User: How does a nanobody grip a surface where exposed aromatic and aliphatic side chains lie among lysines and arginines? The target is a MmcQ/YjbR family DNA-binding protein from Pseudomonadota.

Target: MDEPALRDCALAWPGVSAEIKWQDDLVFSVDAKMFCVLSVRGPQAGRVSFKVDDHRFLELTGQPGFAPAPYLARARWVQVSAPDALPGEQLRMFVRRSYELVRGKLSKRRQRELID

Starting nanobody: QVQLQESGGGLVQPGGSLRLSCAASGFNFGDSYLYWVRQAPEKGLEWVSTIIPEKDHTYYADSVKGRFTVSRDNAKNTLYLQMNSLKPEDAAQYYCAKTDDDDNDPKRIYRGQGTQVTVSS

Co-folded model of the target and the binder:
Amino acid sequence: MDEPALRDCALAWPGVSAEIKWQDDLVFSVDAKMFCVLSVRGPQAGRVSFKVDDHRFLELTGQPGFAPAPYLARARWVQVSAPDALPGEQLRMFVRRSYELVRGKLSKRRQRELID
Amino acid sequence: QVQLQESGGGLVQPGGSLRLSCAASGFNFGDSYLYWVRQAPEKGLEWVSTIIPEKDHTYYADSVKGRFTVSRDNAKNTLYLQMNSLKPEDAAQYYCAKTDDDDNDPKRIYRGQGTQVTVSS
């Protein structure tokens, strides 16, 4: 999955916006709270980062191609070094789950407004 | 006050080794998520290695895996990077780093002044 595919997928979800931050990163947010970061240039170009469930963090970061996202290990973000190598829909499922985790921390009223 | 100070850089030939140190103070070192990053001239900051408090699990960029080893000594509040089989591509200013303890959107990155690693034939 590349940048255009990730945009097409995630921007269809309620409340999602995307913008370039920190010069090099395409950041997807729900209500201004980030849930996915795609590095679009620099030494990290092509890598994708997202939040995972607390109980899955050590499991996932023990797998080839996964590591704690730089600076975001405490927040339970992981980074995938070669997202195009993941099977079919797996990246989409990770990014969707990250969106749900971040959405779930919004107010209850806002969560109900964002149910798709 | 968080303080980080890198040392141990220098000039080596290709294939050589260096051990970097990062002396730390002002925070709970043993519970911290710690990083090595590097920056070559006119390039962005590149992640090198991570160590986390959960059993001191370590993670490496593909470009350094098998050659670099991160470790820490909690009694001395010191983070280390052992660099073996150095290549010209490893030449950079090296920094140790931590973020503030915000859970989802840390806004502050602490790092030292860095230590220069130069690799030349």

Advisor: It has to cover nonpolar patches without stranding charged groups away from water or a partner. All structures and outcomes here are computed predictions, not measurements. Numbering is sequential along each chain, with no antibody scheme.

User: The first round is H57R, in CDR2. What happens?

Advisor: H57 has no stable contact with the target. With arginine, the modelled interaction gets stronger, and this becomes the working design. R57 lies against target L58 and hydrogen-bonds to its backbone, probably thanks to its longer reach. Elsewhere, binder D62 pairs with target R47, and binder P106 meets target W22 and M34.

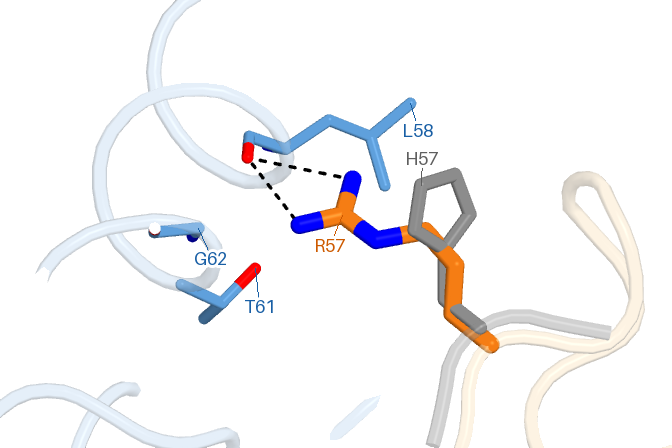
H57R beside target L58, T61 and G62, with the old side chain gray, the new one orange and target residues blue. Only one of the repeated predictions is pictured each time, with dashes for its possible hydrogen bonds; the discussion ignores those that don't recur across predictions.

User: What about Y35F in CDR1 with Y59F in CDR2?

Advisor: Y35 touches target Y71 and hydrogen-bonds to the A73 backbone; Y59 rests on target T61, A67 and P68, hydrogen-bonding to T61. The pair is predicted to bind worse. Both rings keep some packing but lose their hydrogen bonds, suggesting that at least one hydroxyl matters.

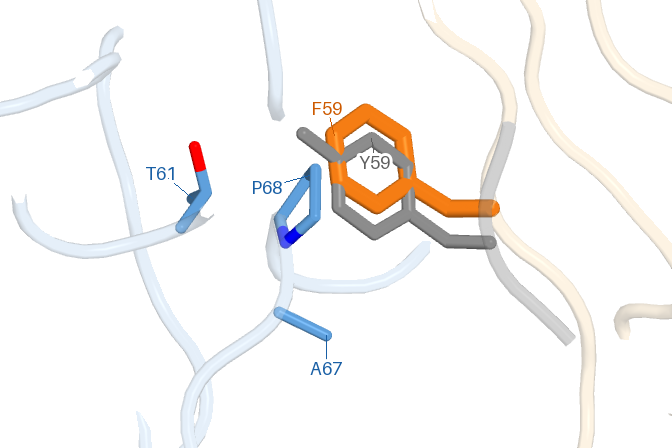
Y59F with target T61, A67 and P68.

User: And Y59E alone?

Advisor: This replaces the ring covering target T61, A67 and P68, and the calculation strongly disfavors it. No reliable binding arrangement emerges. A carboxylate probably suits this largely nonpolar patch poorly.

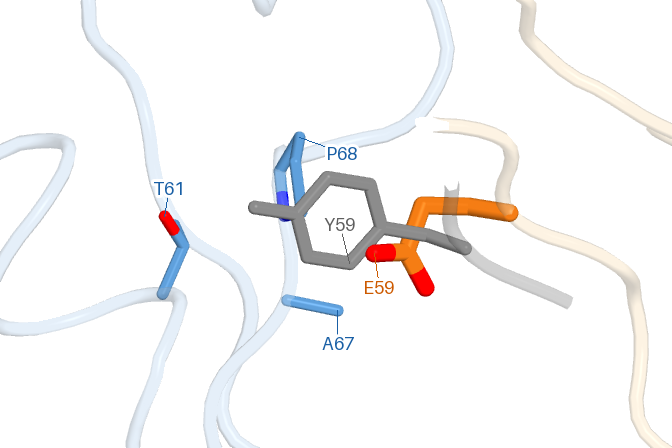
Y59E near target T61, A67 and P68.

User: How does the opposite charge, Y59R, compare?

Advisor: The same tyrosine contacts are at stake, and the modelled interaction gets much weaker. Again the nanobody cannot be placed with confidence. Apparently neither charge substitutes for the aromatic ring.

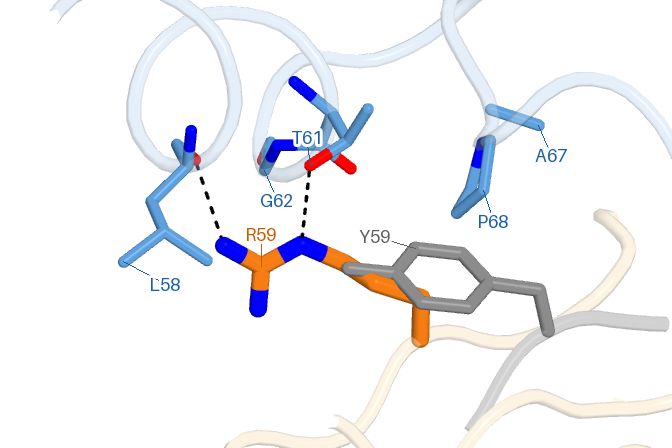
Y59R among target L58, T61, G62, A67 and P68.

User: What do D105S and K107R do in CDR3?

Advisor: D105 has no regular partner, while K107 leans on target W22. Predicted binding is about the same, so the working design stays. Neither new residue holds a contact, and binder P106 leaves target W22 and M34. The contacts don't explain why this is tolerated.

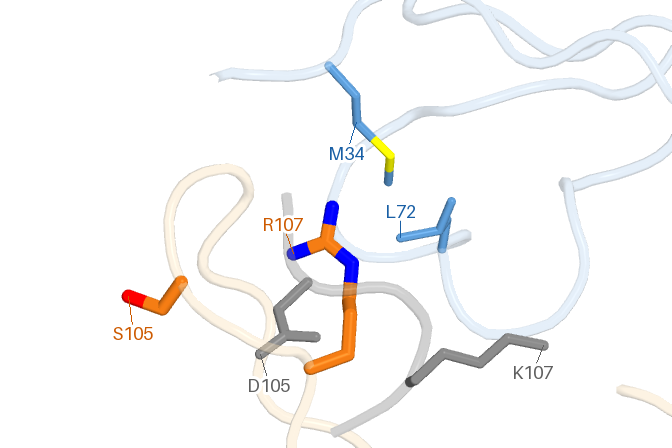
K107R and D105S with target M34 and L72, the old binder overlaid on the new pose.

User: What about E54Y, in CDR2?

Advisor: E54 touches target L58 and forms a salt bridge with target R76. The mutation is disfavored by the calculation. Tyrosine keeps the L58 contact without the bridge, and binder P106 loses target W22. Either loss may contribute.

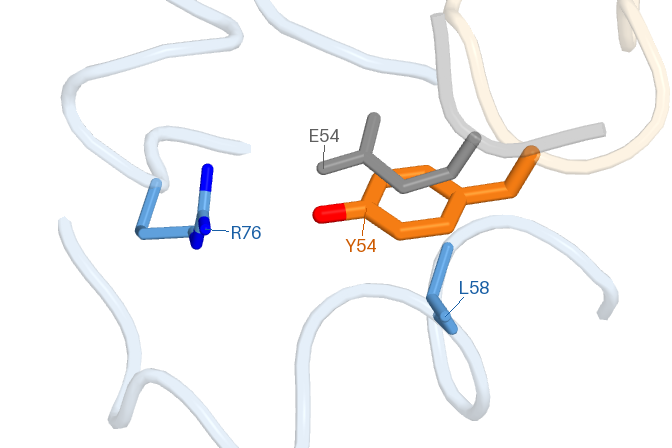
E54Y beside target L58 and R76.

User: And E54K together with T99P, in CDR3?

Advisor: E54 contacts target L58 and R76, and T99 sits against target Y71. The modelled interaction is essentially unchanged, and neither mutation is kept. K54 has no lasting contact, P99 meets target R74, and binder N104 gains hydrogen bonds to the backbone of target A32 and M34. Such gains may offset the missing bridge, which appears dispensable in this setting.

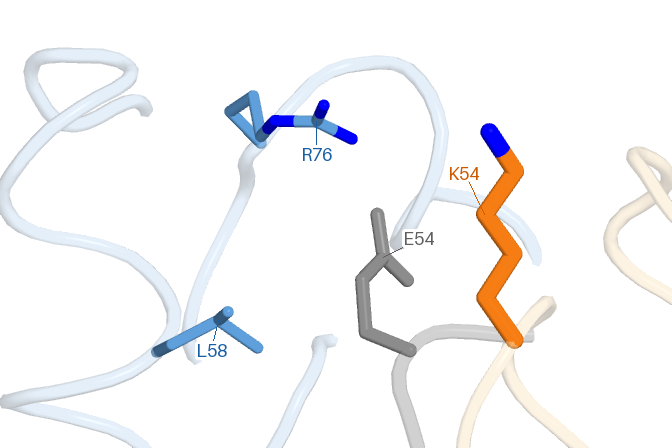
E54K beside target L58 and R76.

User: How does T99D fare?

Advisor: Threonine's contact is with target Y71. The aspartate variant is predicted to bind better and becomes the working design. D99 retains Y71 and also reaches target R74, hydrogen-bonding to its backbone, while binder D105 pairs with target K33. An acid plausibly suits the arginine's neighborhood, although some contacts lapse, including binder D62's salt bridge.

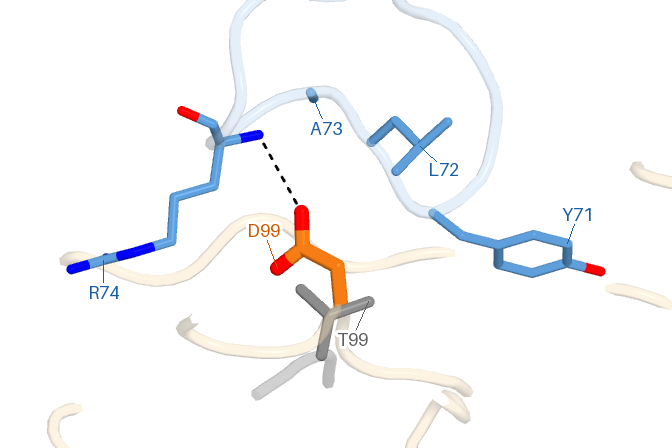
T99D with target Y71, L72, A73 and R74.

User: What happens with Y33R, in CDR1?

Advisor: Binder Y33 lies over target A73 and R74 and hydrogen-bonds to target R76. Predicted binding is far worse, with no trustworthy pose to inspect. Losing the ring and bringing a positive charge near two arginines are both likely costs.

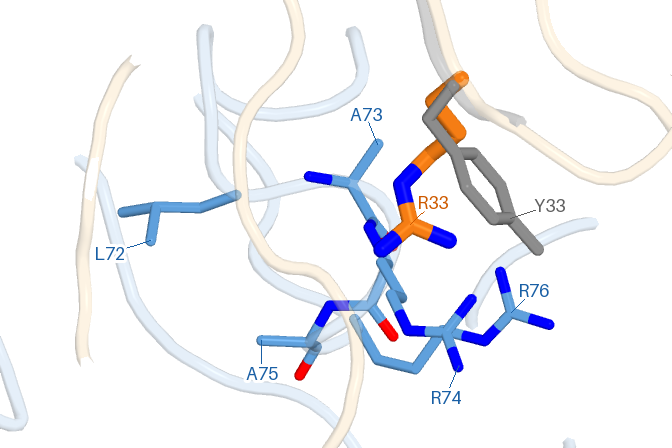
Y33R overlaid on the earlier design's pose, with target L72, A73, R74, A75 and R76.

User: And N104D, in CDR3?

Advisor: N104 only grazes target K105. The calculation has no real preference, so asparagine stays. D104 settles against that lysine without forming a salt bridge, which may be why little changes.

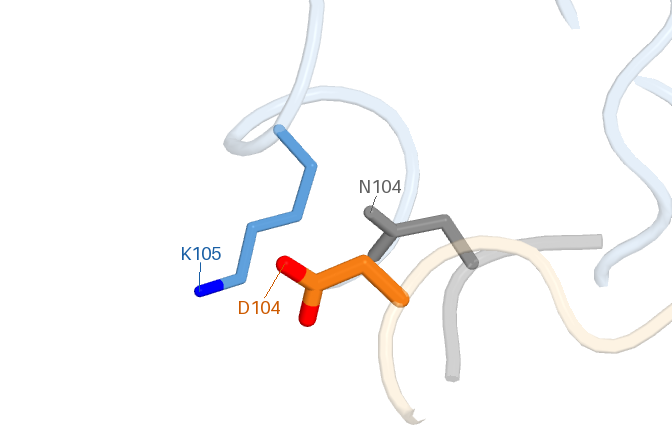
N104D next to target K105.

User: The next round combines D100G and D105E, both in CDR3. What follows?

Advisor: D100 just brushes target R74, and binder D105 forms a salt bridge with target K33. The modelled interaction gets much stronger, and both mutations enter the working design. The G100 backbone hydrogen-bonds to R74, whereas E105 merely skims target K21 and W22. Binder D99 now makes a salt bridge with R74, binder D62 regains target R47, and binder W47 reaches target Y71. Glycine's flexibility may let the loop fit around R74, but neither mutation is tested alone.

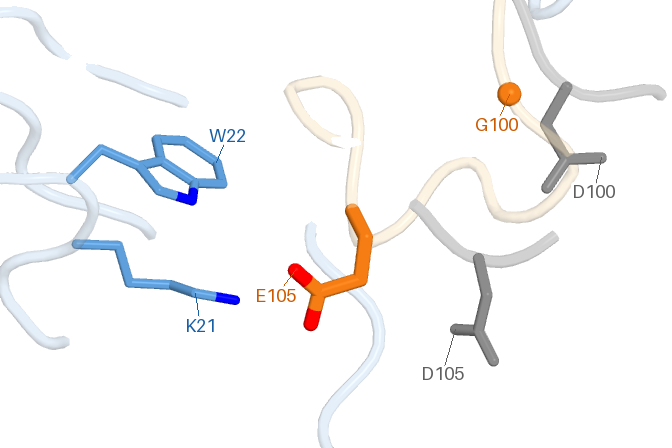
D105E and D100G with target K21 and W22, the old binder overlaid on the new pose.

User: What about N104E with I109M, also in CDR3?

Advisor: N104 now rests on target K33 and hydrogen-bonds to the M34 backbone; I109 touches target Y71. This combination is heavily disfavored by the calculation. E104 hardly reaches M34, M109 keeps Y71, and binder D99 loses its salt bridge. The loop may have lost an anchor, though either mutation could be responsible.

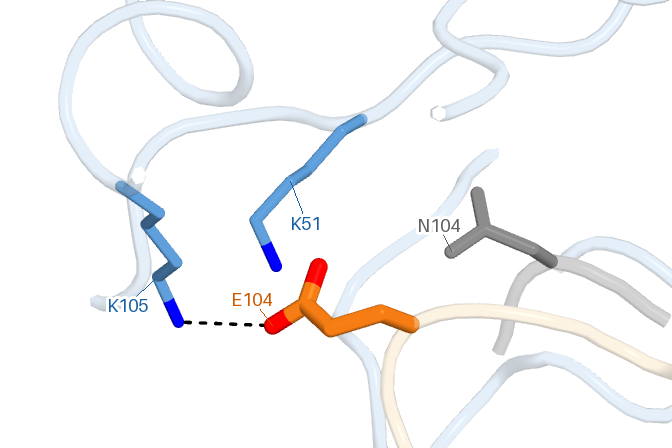
N104E with target K51 and K105, the old binder superimposed on the new pose.

User: Suppose R57H and D99T restore two starting residues?

Advisor: R57 holds target L58 and its backbone, while D99 pairs with target R74. The reversion is predicted to bind worse. H57 scarcely meets L58, and T99 returns to target Y71. The lost hydrogen bond and salt bridge are plausible causes, consistent with the earlier single mutations.

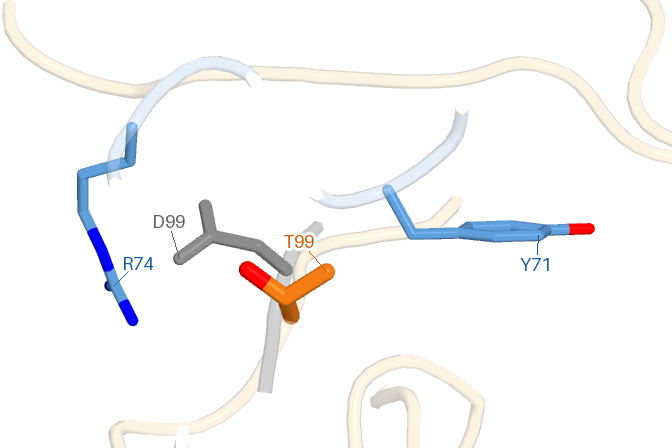
D99T beside target Y71 and R74.

User: What does D102N do?

Advisor: This CDR3 aspartate has no consistent target contact. The modelled interaction holds level, and the working design stands. N102 finds no partner either, so the charge here probably matters little.

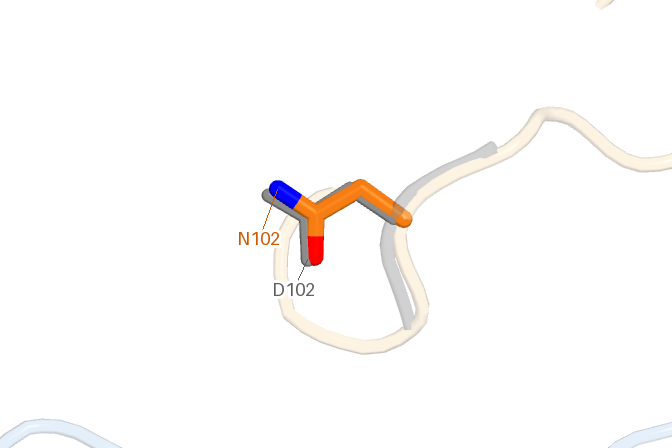
D102N, with no target residue close enough to draw.

User: And R57N with N104D?

Advisor: R57 hydrogen-bonds to the target backbone at L58, and N104 does so at M34. The modelled interaction becomes far weaker. Both bonds vanish, leaving N57 faintly touching L58 and D104 grazing target K33. Asparagine may be too short at 57, and aspartate lacks an amide donor at 104, but their shares are unresolved. N104D was neutral earlier, when that working design had no M34 bond to lose.

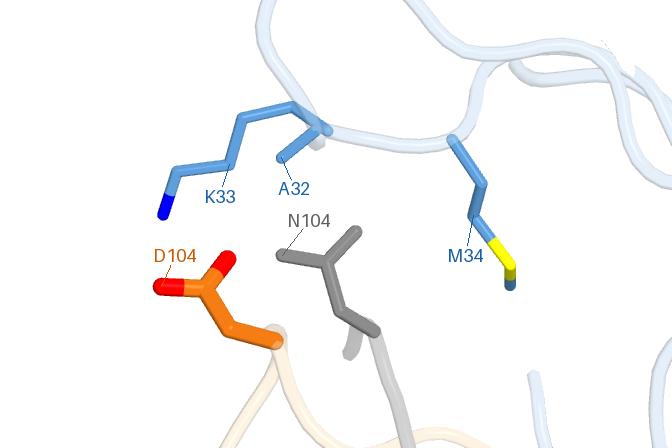
N104D near target A32, K33 and M34.

User: How about K107A?

Advisor: K107 lies against target W22. The alanine variant is predicted to bind much worse. A107 makes no dependable contact, and the salt bridges of binder D62 and D99 disappear. Since arginine lost W22 without penalty in an earlier pair, the cost may reflect a wider shift when the long, basic side chain goes.

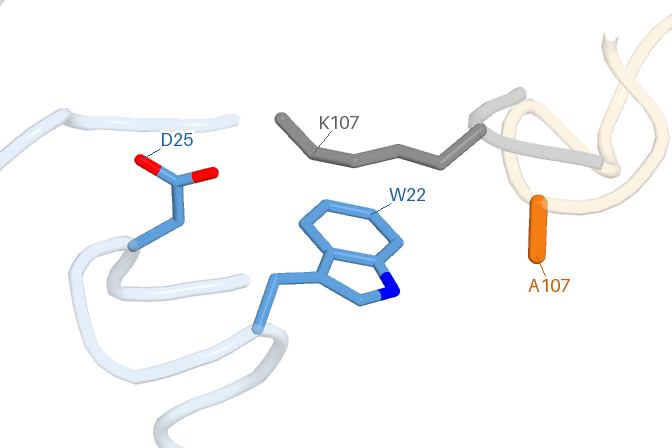
K107A with target W22 and D25.

User: What happens with Y35I?

Advisor: Y35 contacts target Y71 and hydrogen-bonds to the A73 backbone. The calculation strongly disfavors isoleucine. It still touches Y71 but cannot make that bond, and binder D99 loses its bridge to target R74. Together with the phenylalanine pair, this suggests a role for tyrosine's hydroxyl.

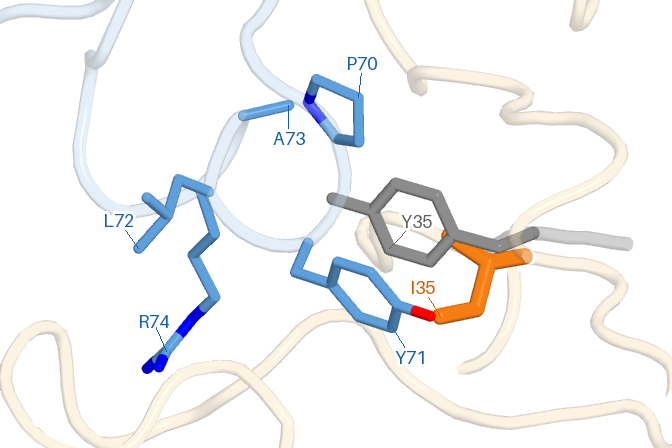
Y35I among target P70, Y71, L72, A73 and R74.

User: And P106F, in CDR3?

Advisor: P106 nestles against target W22, M34 and L72. With phenylalanine, the modelled interaction gets much weaker. F106 retains only a glancing contact with M34, and binder D99 and D103 lose their bridge to target R74 and contact with target A75, respectively. Proline's compact, rigid ring probably both fits the patch and shapes the loop.

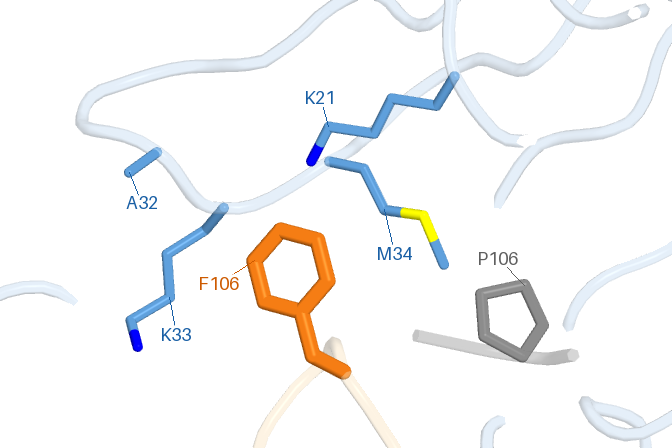
P106F with target K21, A32, K33 and M34, the old binder overlaid on the new pose.

User: Which design comes out best overall?

Advisor: The one carrying H57R, T99D, D100G and D105E. It is predicted to bind far better than the start, with a confidently modelled interface.

Its sequence: QVQLQESGGGLVQPGGSLRLSCAASGFNFGDSYLYWVRQAPEKGLEWVSTIIPEKDRTYYADSVKGRFTVSRDNAKNTLYLQMNSLKPEDAAQYYCAKDGDDDNEPKRIYRGQGTQVTVSS

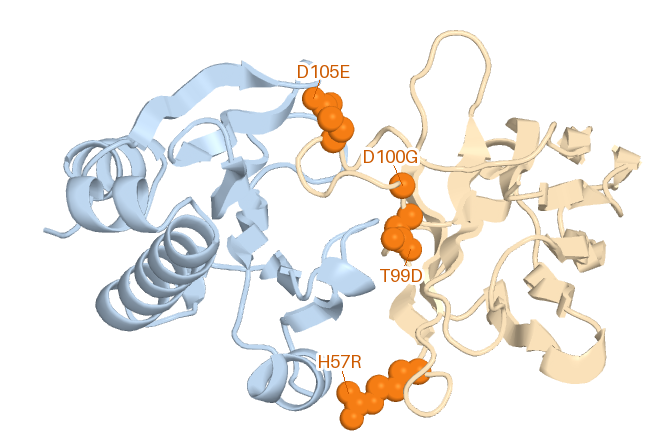
The whole final complex, with the target pale blue, the binder pale orange and side chains that differ from the start as orange spheres.

User: So what does this target want from a binder?

Advisor: The predictions favor tyrosines at binder positions 33, 35 and 59, where they combine packing with hydrogen bonds, while binder V37, W47 and I109 surround target Y71. They favor a long arginine at 57 to reach the backbone of target L58. Acids at binder 54, 62 and 99 meet target R76, R47 and R74, respectively, although the first two bridges can lapse when other contacts change. In CDR3, the calculation prefers G100 and E105 as a pair, alongside an amide at 104, compact proline at 106 and lysine at 107.

The predictions argue against charges at binder 59, arginine at 33, isoleucine at 35, a bulky aromatic at 106 and trimming 107 to alanine. Nor do they simply reward negative charge near this basic site: an acid appears most useful where it can reach a specific partner without displacing a ring or a hydrogen bond to the target backbone.